Side-chain changes in a nanobody against an NmrA-like protein

The target is an NmrA-like domain-containing protein from Dothideomycetes, a class of fungi.

Target sequence: MYIDFVPSLVGTENIIRGPAGSGRVSIVAREDIARLAAAVLADPDRYVGVTYDVTGREALSMEEIAATIGAARGREVRFYDETVEEAYASREGYGVPGWQLDAWVSTYTAIRSGILAPVSNALEYVTGRAPMTLAEYFGANPE

Starting binder, a 113-residue nanobody: QVQLQESGGGLVQPGGSLRLSCAASGTSLNSGPVGWYRQAPGKERELVASIFFFLPASYAESVEGRFTISRDNVKNTLYLQMNSLKPEDTAMYYCRDIQRGSWGQGTQVTVSS

Modelled complex:
Amino acid sequence: MYIDFVPSLVGTENIIRGPAGSGRVSIVAREDIARLAAAVLADPDRYVGVTYDVTGREALSMEEIAATIGAARGREVRFYDETVEEAYASREGYGVPGWQLDAWVSTYTAIRSGILAPVSNALEYVTGRAPMTLAEYFGANPE
Amino acid sequence: QVQLQESGGGLVQPGGSLRLSCAASGTSLNSGPVGWYRQAPGKERELVASIFFFLPASYAESVEGRFTISRDNVKNTLYLQMNSLKPEDTAMYYCRDIQRGSWGQGTQVTVSS
Repeated sequence: MYIDFVPSLVGTENIIRGPAGSGRVSIVAREDIARLAAAVLADPDRYVGVTYDVTGREALSMEEIAATIGAARGREVRFYDETVEEAYASREGYGVPGWQLDAWVSTYTAIRSGILAPVSNALEYVTGRAPMTLAEYFGANPE
Repeated sequence: QVQLQESGGGLVQPGGSLRLSCAASGTSLNSGPVGWYRQAPGKERELVASIFFFLPASYAESVEGRFTISRDNVKNTLYLQMNSLKPEDTAMYYCRDIQRGSWGQGTQVTVSS
């Protein structure tokens, strides 16, 4: 999940909502992924046949993400852990078809499952610098 | 003020290609849900391609493999590359900032022999 899109998760009333439960997700800035790509392209023979799981430096729950956004904005941001049924109902007003709602809701249920939580050191290993955290991103990219 | 301006429509033969553009001002197409809709004569407006948050680009089944949505963050422009066009693709095509509910004015695509 890209850090750059995290602020867009905040809906009306400063609420992030979705069926993520207490699941965690590792998040990474697009800028850090670009650094990795540049490093690989600069020395392609070194990375032939190597596969990396590219992640950010930390895995966060949706509650932690909401709290971090709230701190950066100076206003409370909350996470509402929806049921799956609630998630479809709350998104009905966007005027998108069921296949788009399926894709949207599945992002949060994937977080709930834990499949997005693993963190690797690949970005630091390849580029020599750890990826930024969510809090660091907001410090460098104030709104 | 959010403004969305579509271009690139026209008349094309079956099997042909068109590239639609949507220039945005007053909003960023960078992160929020954005998409292309179409409305054929006598039908409701339908989503054909979208970019939602973290998701890879998503497509209606009827256009998958033939259409490609993309965006240029520097130009703040959304694109729809339409290949292997069919008469059934004939419609008015609209750009939408889905998060805000904003629509462009539309660009006509006509696929006819």

The site on the target combines helical residues, including Phe5, Ser8, Leu9, Arg30, Tyr94, Gln100 and Trp104, with loop residues such as Tyr2, Thr12, Val96 and Pro97. Numbering is sequential along each chain and follows no antibody scheme. All structures and binding outcomes here are computed predictions, untested by experiment.

Each variant is made from, and compared with, the template, meaning the best design so far. The first template is the starting nanobody, which cannot be placed reliably on the target.

Do F52L and S58Y in CDR2, with Q99P in CDR3, leave the prospects for binding intact?

Result: Yes, and predicted binding improves greatly. The binder now takes a defined position, with Leu52 against the target's Gln100 and Trp104, Tyr58 against its Pro97, and Pro99 against its Trp104. Such nonpolar packing plausibly suits these exposed rings, though no change can be credited alone. All three enter the template.

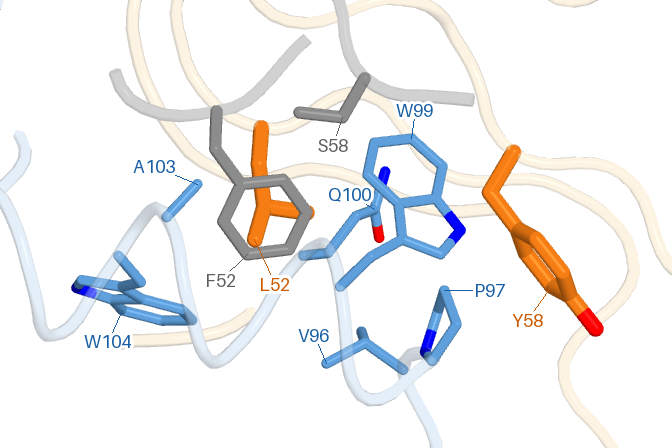
F52L and S58Y near target Pro97, Gln100 and Trp104, with old side chains gray, new ones orange and target residues blue. In every panel, a dashed line is a polar contact in that particular model; the text counts only contacts that most of the models share.

Does binding rise after A57P in CDR2?

Result: No, predicted binding stays about flat. Proline, like alanine, only grazes target Trp99 and Gln100. Binder Pro99 gains a backbone hydrogen bond with target Thr12 while binder Ser50 loses one to target Gln100, perhaps an even trade. The template keeps alanine.

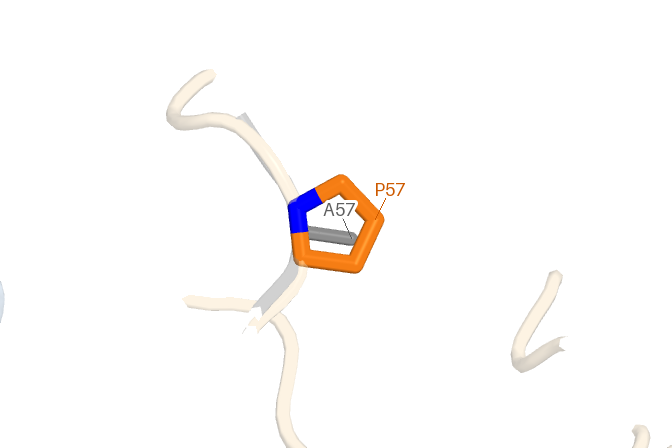
A57P, with no target residue close enough to draw.

Is F53L in CDR2 expected to enhance or reduce affinity?

Result: It is expected to reduce it. Phenylalanine lies against target Phe5 and Trp104, whereas leucine reaches only Phe5. Other contacts go too, including binder Ser31's hydrogen bond to target Arg30. The larger, flat ring probably bridges these aromatics better, and it stays.

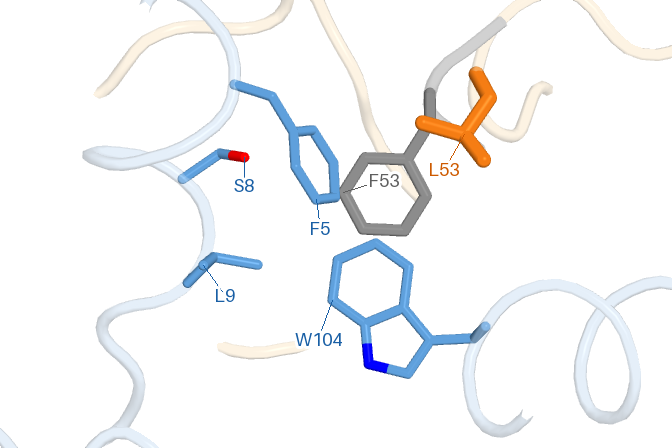
F53L among target Phe5, Ser8, Leu9 and Trp104.

What is the expected binding outcome of F53G and Y58S in CDR2, with I98M in CDR3?

Result: Probably much diminished binding, with no reliable placement. The replaced side chains covered target Phe5, Tyr94, Pro97 and Trp104. Removing two aromatic rings likely strips away too much packing surface, although the effects cannot be separated. None is kept.

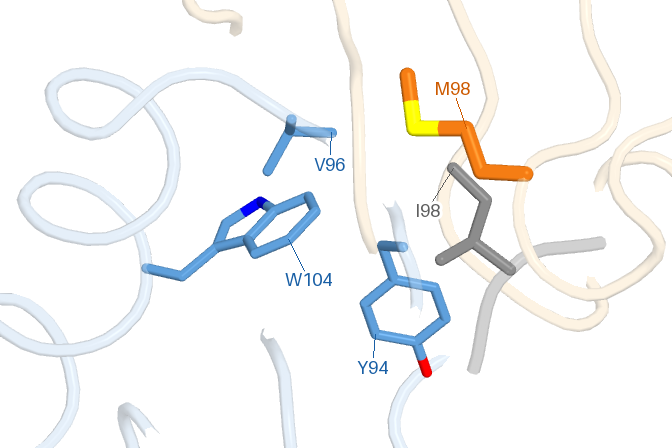
I98M beside target Tyr94, Val96 and Trp104.

Does R96V in CDR3 improve recognition of the target?

Result: No, predicted recognition worsens sharply, and the binder has no clear position. Arginine only brushes target Gly93 and Tyr94, so its contacts do not explain so large a loss. It remains in the template.

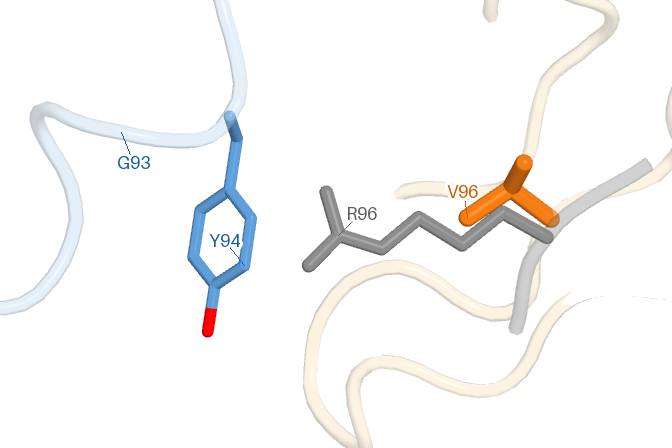
R96V near target Gly93 and Tyr94.

Is G32Y in CDR1, with L52Q and F53E in CDR2, an upgrade over the template?

Result: No, it is a predicted downgrade. Binder Tyr32 meets target Pro7 and Ser8 and hydrogen-bonds to target Arg73. Binder Gln52 hydrogen-bonds to target Trp104, and binder Glu53 forms a salt bridge with target Arg30. However, packing against target Phe5 and Trp104 is lost, as are binder Ser50's bonds to target Gln100. The new polar contacts apparently cannot compensate, and the variant is dropped.

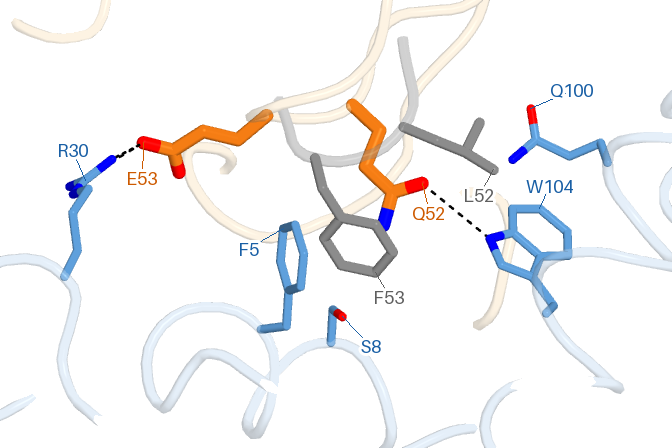
L52Q and F53E near target Phe5, Arg30 and Trp104, with the old binder overlaid on the new pose.

Do S31T in CDR1, with S50P and F53Y in CDR2, leave binding intact?

Result: No, they severely impair predicted binding, leaving no dependable complex. In the template, Ser31 and Ser50 hydrogen-bond to target Arg30 and Gln100 respectively, and Phe53 contacts target Phe5 and Trp104. Proline lacks serine's hydroxyl and backbone NH, a possible cause, though the other changes may contribute. The template stands.

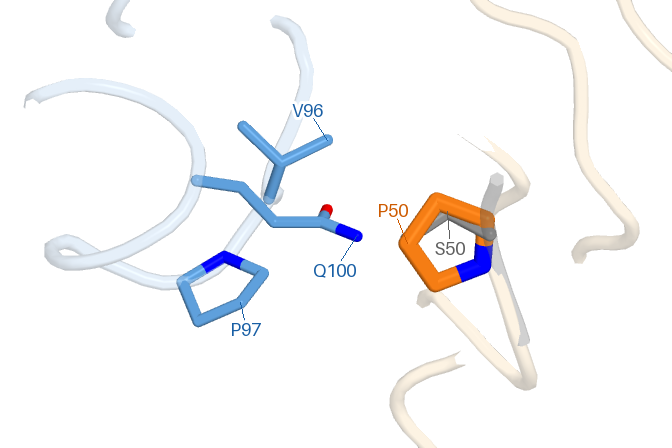
S50P near target Val96, Pro97 and Gln100, with the variant overlaid on the template's pose.

Does binding rise after G32A, F54M and I98F, one in each CDR?

Result: Yes, predicted binding rises. Binder Phe98 keeps isoleucine's contacts with target Tyr94 and Trp104, adds target Val96, and makes a backbone hydrogen bond to that tyrosine. Binder Ala32 still skims target Ser8, and binder Met54 still rests on target Tyr2 and Phe5. Backbone hydrogen bonds also appear to target Gln100 and Thr12. The new ring may fill this hydrophobic patch better, but it is not tested alone. All three changes carry forward.

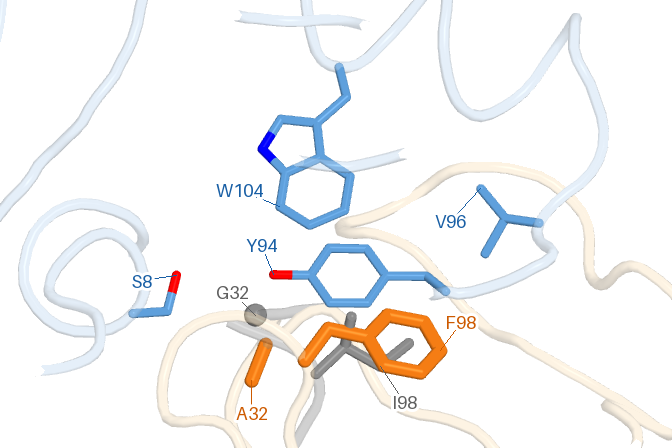
I98F and G32A with target Ser8, Tyr94, Val96 and Trp104.

Is G101L in CDR3 expected to be affinity-enhancing or affinity-reducing?

Result: It is expected to be reducing. Glycine hardly reaches target Thr12, while leucine presses against both it and target Tyr94. Binder Pro56, however, loses its backbone hydrogen bond to target Gln100, suggesting that the added packing shifts the binder. Leucine is not adopted.

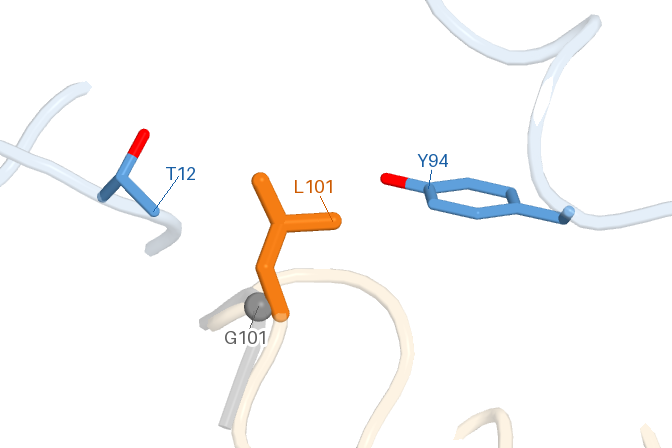
G101L beside target Thr12 and Tyr94.

What is the expected binding outcome of S31Y in CDR1?

Result: Probably improved binding. Serine in this template contacts target Phe5, whereas tyrosine spans the target's Asp4, Phe5 and Arg30 and hydrogen-bonds to the arginine. A ring with a polar tip seems to suit this mixed surface. Binder Arg100 also no longer sits near the like-charged target Arg73. Tyr31 joins the template.

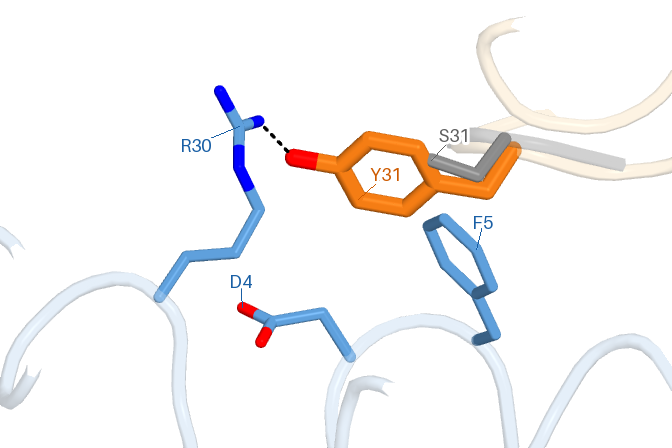
S31Y with target Asp4, Phe5 and Arg30.

Does P99K in CDR3 confer improved recognition of the target?

Result: No, modelled recognition is far worse. Lysine preserves the backbone hydrogen bond with target Thr12 and reaches target Leu9. Yet binder Phe53 loses target Phe5 and Leu9, and binder Arg100 loses its bond to the backbone of target Val10. Lysine may crowd the phenylalanine, or the loop may need proline's rigidity. Proline stays.

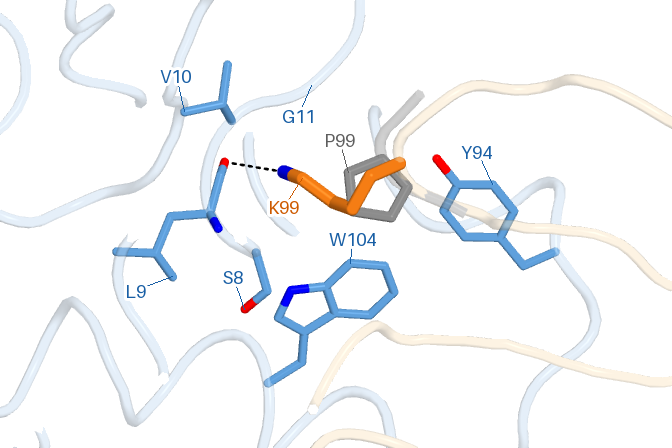
P99K near target Leu9, Val10, Tyr94 and Trp104.

Is G101D in CDR3 an upgrade over the template?

Result: Yes, it is a predicted upgrade. Aspartate, like glycine, makes only marginal contact with target Thr12, so the contacts leave the gain unexplained. Asp101 enters the template.

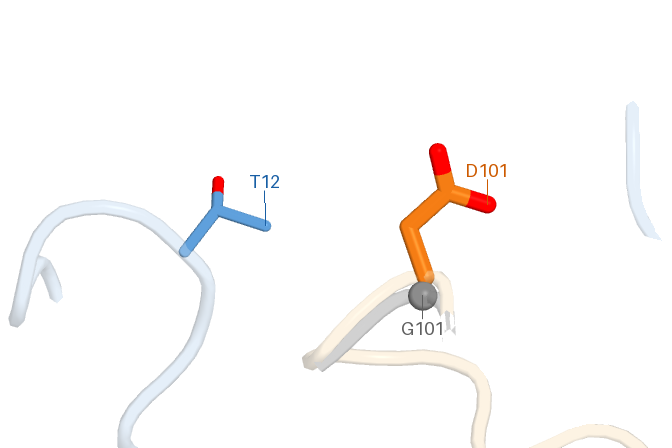
G101D near target Thr12.

Does D101K leave binding intact?

Result: Yes, predicted binding is essentially untouched. Lysine lies more fully against target Thr12 than aspartate does. Tolerating this reversal suggests that negative charge is not essential here. The template retains aspartate.

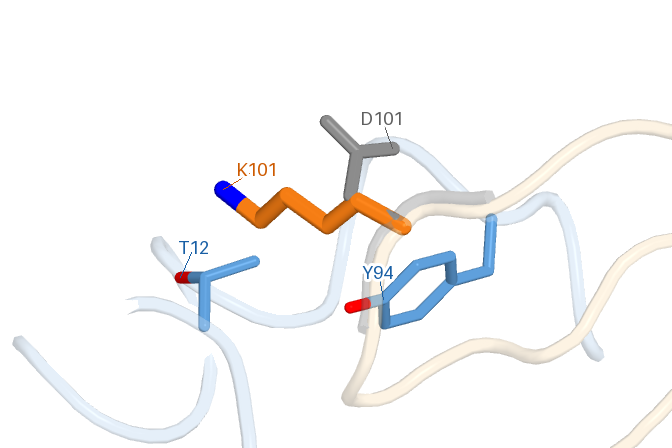
D101K beside target Thr12 and Tyr94.

Does binding rise after L52Y and Y58S in CDR2, with R96K in CDR3?

Result: No, predicted binding falls steeply. Binder Tyr52 contacts the target's Phe5, Ala103 and Trp104 and hydrogen-bonds to its Thr107, but binder Phe53 loses target Leu9 and Trp104. Binder Ser58 still touches target Pro97, while lysine lacks arginine's contact with target Tyr94. The bulky tyrosine may displace its neighbor, though any of the changes could share the blame. All are discarded.

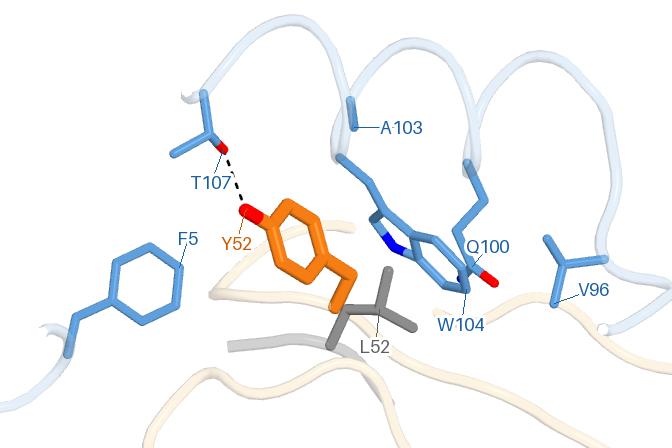
L52Y among target Phe5, Ala103, Trp104 and Thr107.

Is R96T in CDR3 expected to enhance or reduce affinity?

Result: A reduction is expected. Arginine now rests against target Tyr94, whereas threonine makes no lasting contact. Target Trp104 also loses binder Phe98 and meets binder Pro99 instead. Arginine may help position the loop, and it is retained.

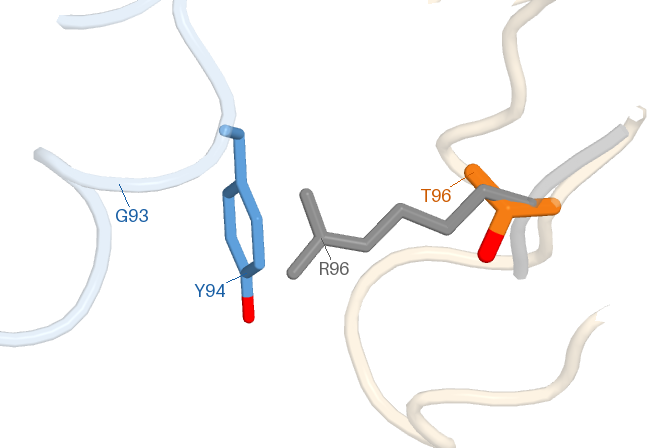
R96T near target Gly93 and Tyr94.

What binding outcome is expected from Y31W in CDR1, with S50D and F53Y in CDR2?

Result: Probably greatly diminished binding, with no convincing placement. The replaced residues hydrogen-bonded to target Arg30 and Gln100 and covered target Phe5, Leu9 and Trp104. Added bulk, a new charge or a buried hydroxyl could each disturb that fit. The template is unchanged.

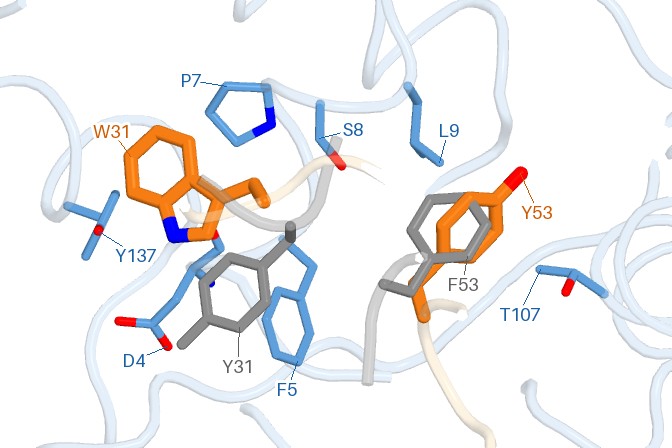
F53Y and Y31W near target Asp4, Phe5, Ser8 and Leu9.

Does L52P in CDR2 improve recognition of the target?

Result: No, predicted recognition worsens greatly. Proline keeps leucine's contact with target Gln100 but loses target Trp104. Binder Ser50 gives up its backbone bond to that glutamine, and binder Met54 leaves target Tyr2 and Arg30. With new contacts at target Trp99 and Thr107, this suggests a reshaped loop. Leucine stays.

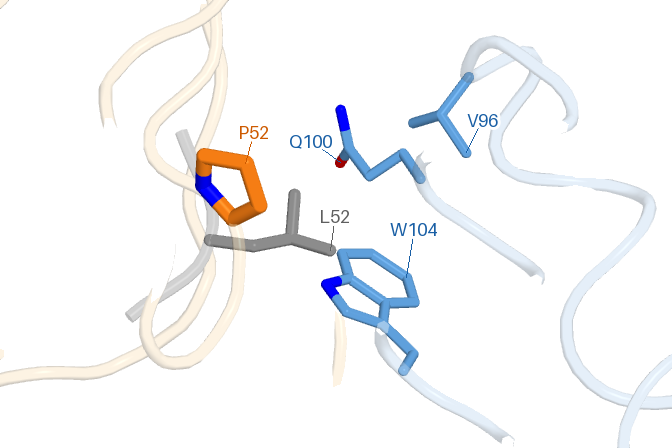
L52P beside target Val96, Gln100 and Trp104.

The best design carries S31Y, G32A, F52L, F54M, S58Y, I98F, Q99P and G101D. Its interface is confidently modelled, and its predicted binding far exceeds that of the start.

Final sequence: QVQLQESGGGLVQPGGSLRLSCAASGTSLNYAPVGWYRQAPGKERELVASILFMLPAYYAESVEGRFTISRDNVKNTLYLQMNSLKPEDTAMYYCRDFPRDSWGQGTQVTVSS

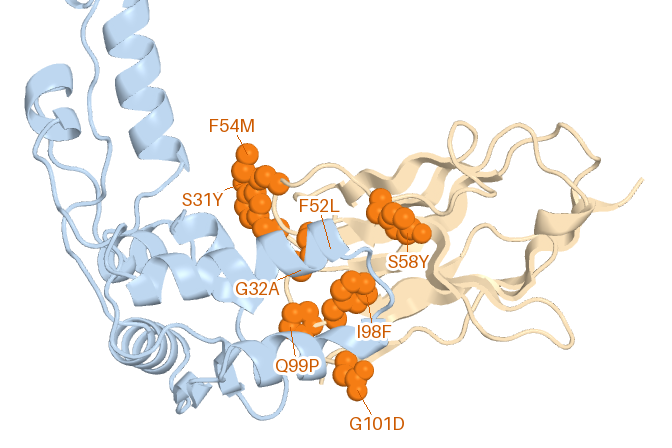
The final complex, with the target pale blue, the binder pale orange and changed side chains as orange spheres.

The predictions favor a hydrophobic center that fits around the target's Phe5, Leu9, Tyr94 and Trp104, supplied by binder Leu52, Phe53 and Phe98, with binder Met54 and Tyr58 alongside. They also favor hydrogen bonds around it, from the binder's Tyr31 to target Arg30, from its small Ser50 to target Gln100, and from its Tyr37, Pro99 and Arg100 to the target's backbone. Among the residues tried, arginine does best at binder position 96 and proline at 99, while position 101 does better with aspartate or lysine than with leucine.

The predictions argue against shrinking binder Phe53 or Arg96 and against proline at binder position 52. Polar replacements at 52 and 53 also look unfavorable, though they appear only alongside other changes. Above all, the predictions discourage adding contacts at the expense of the central packing.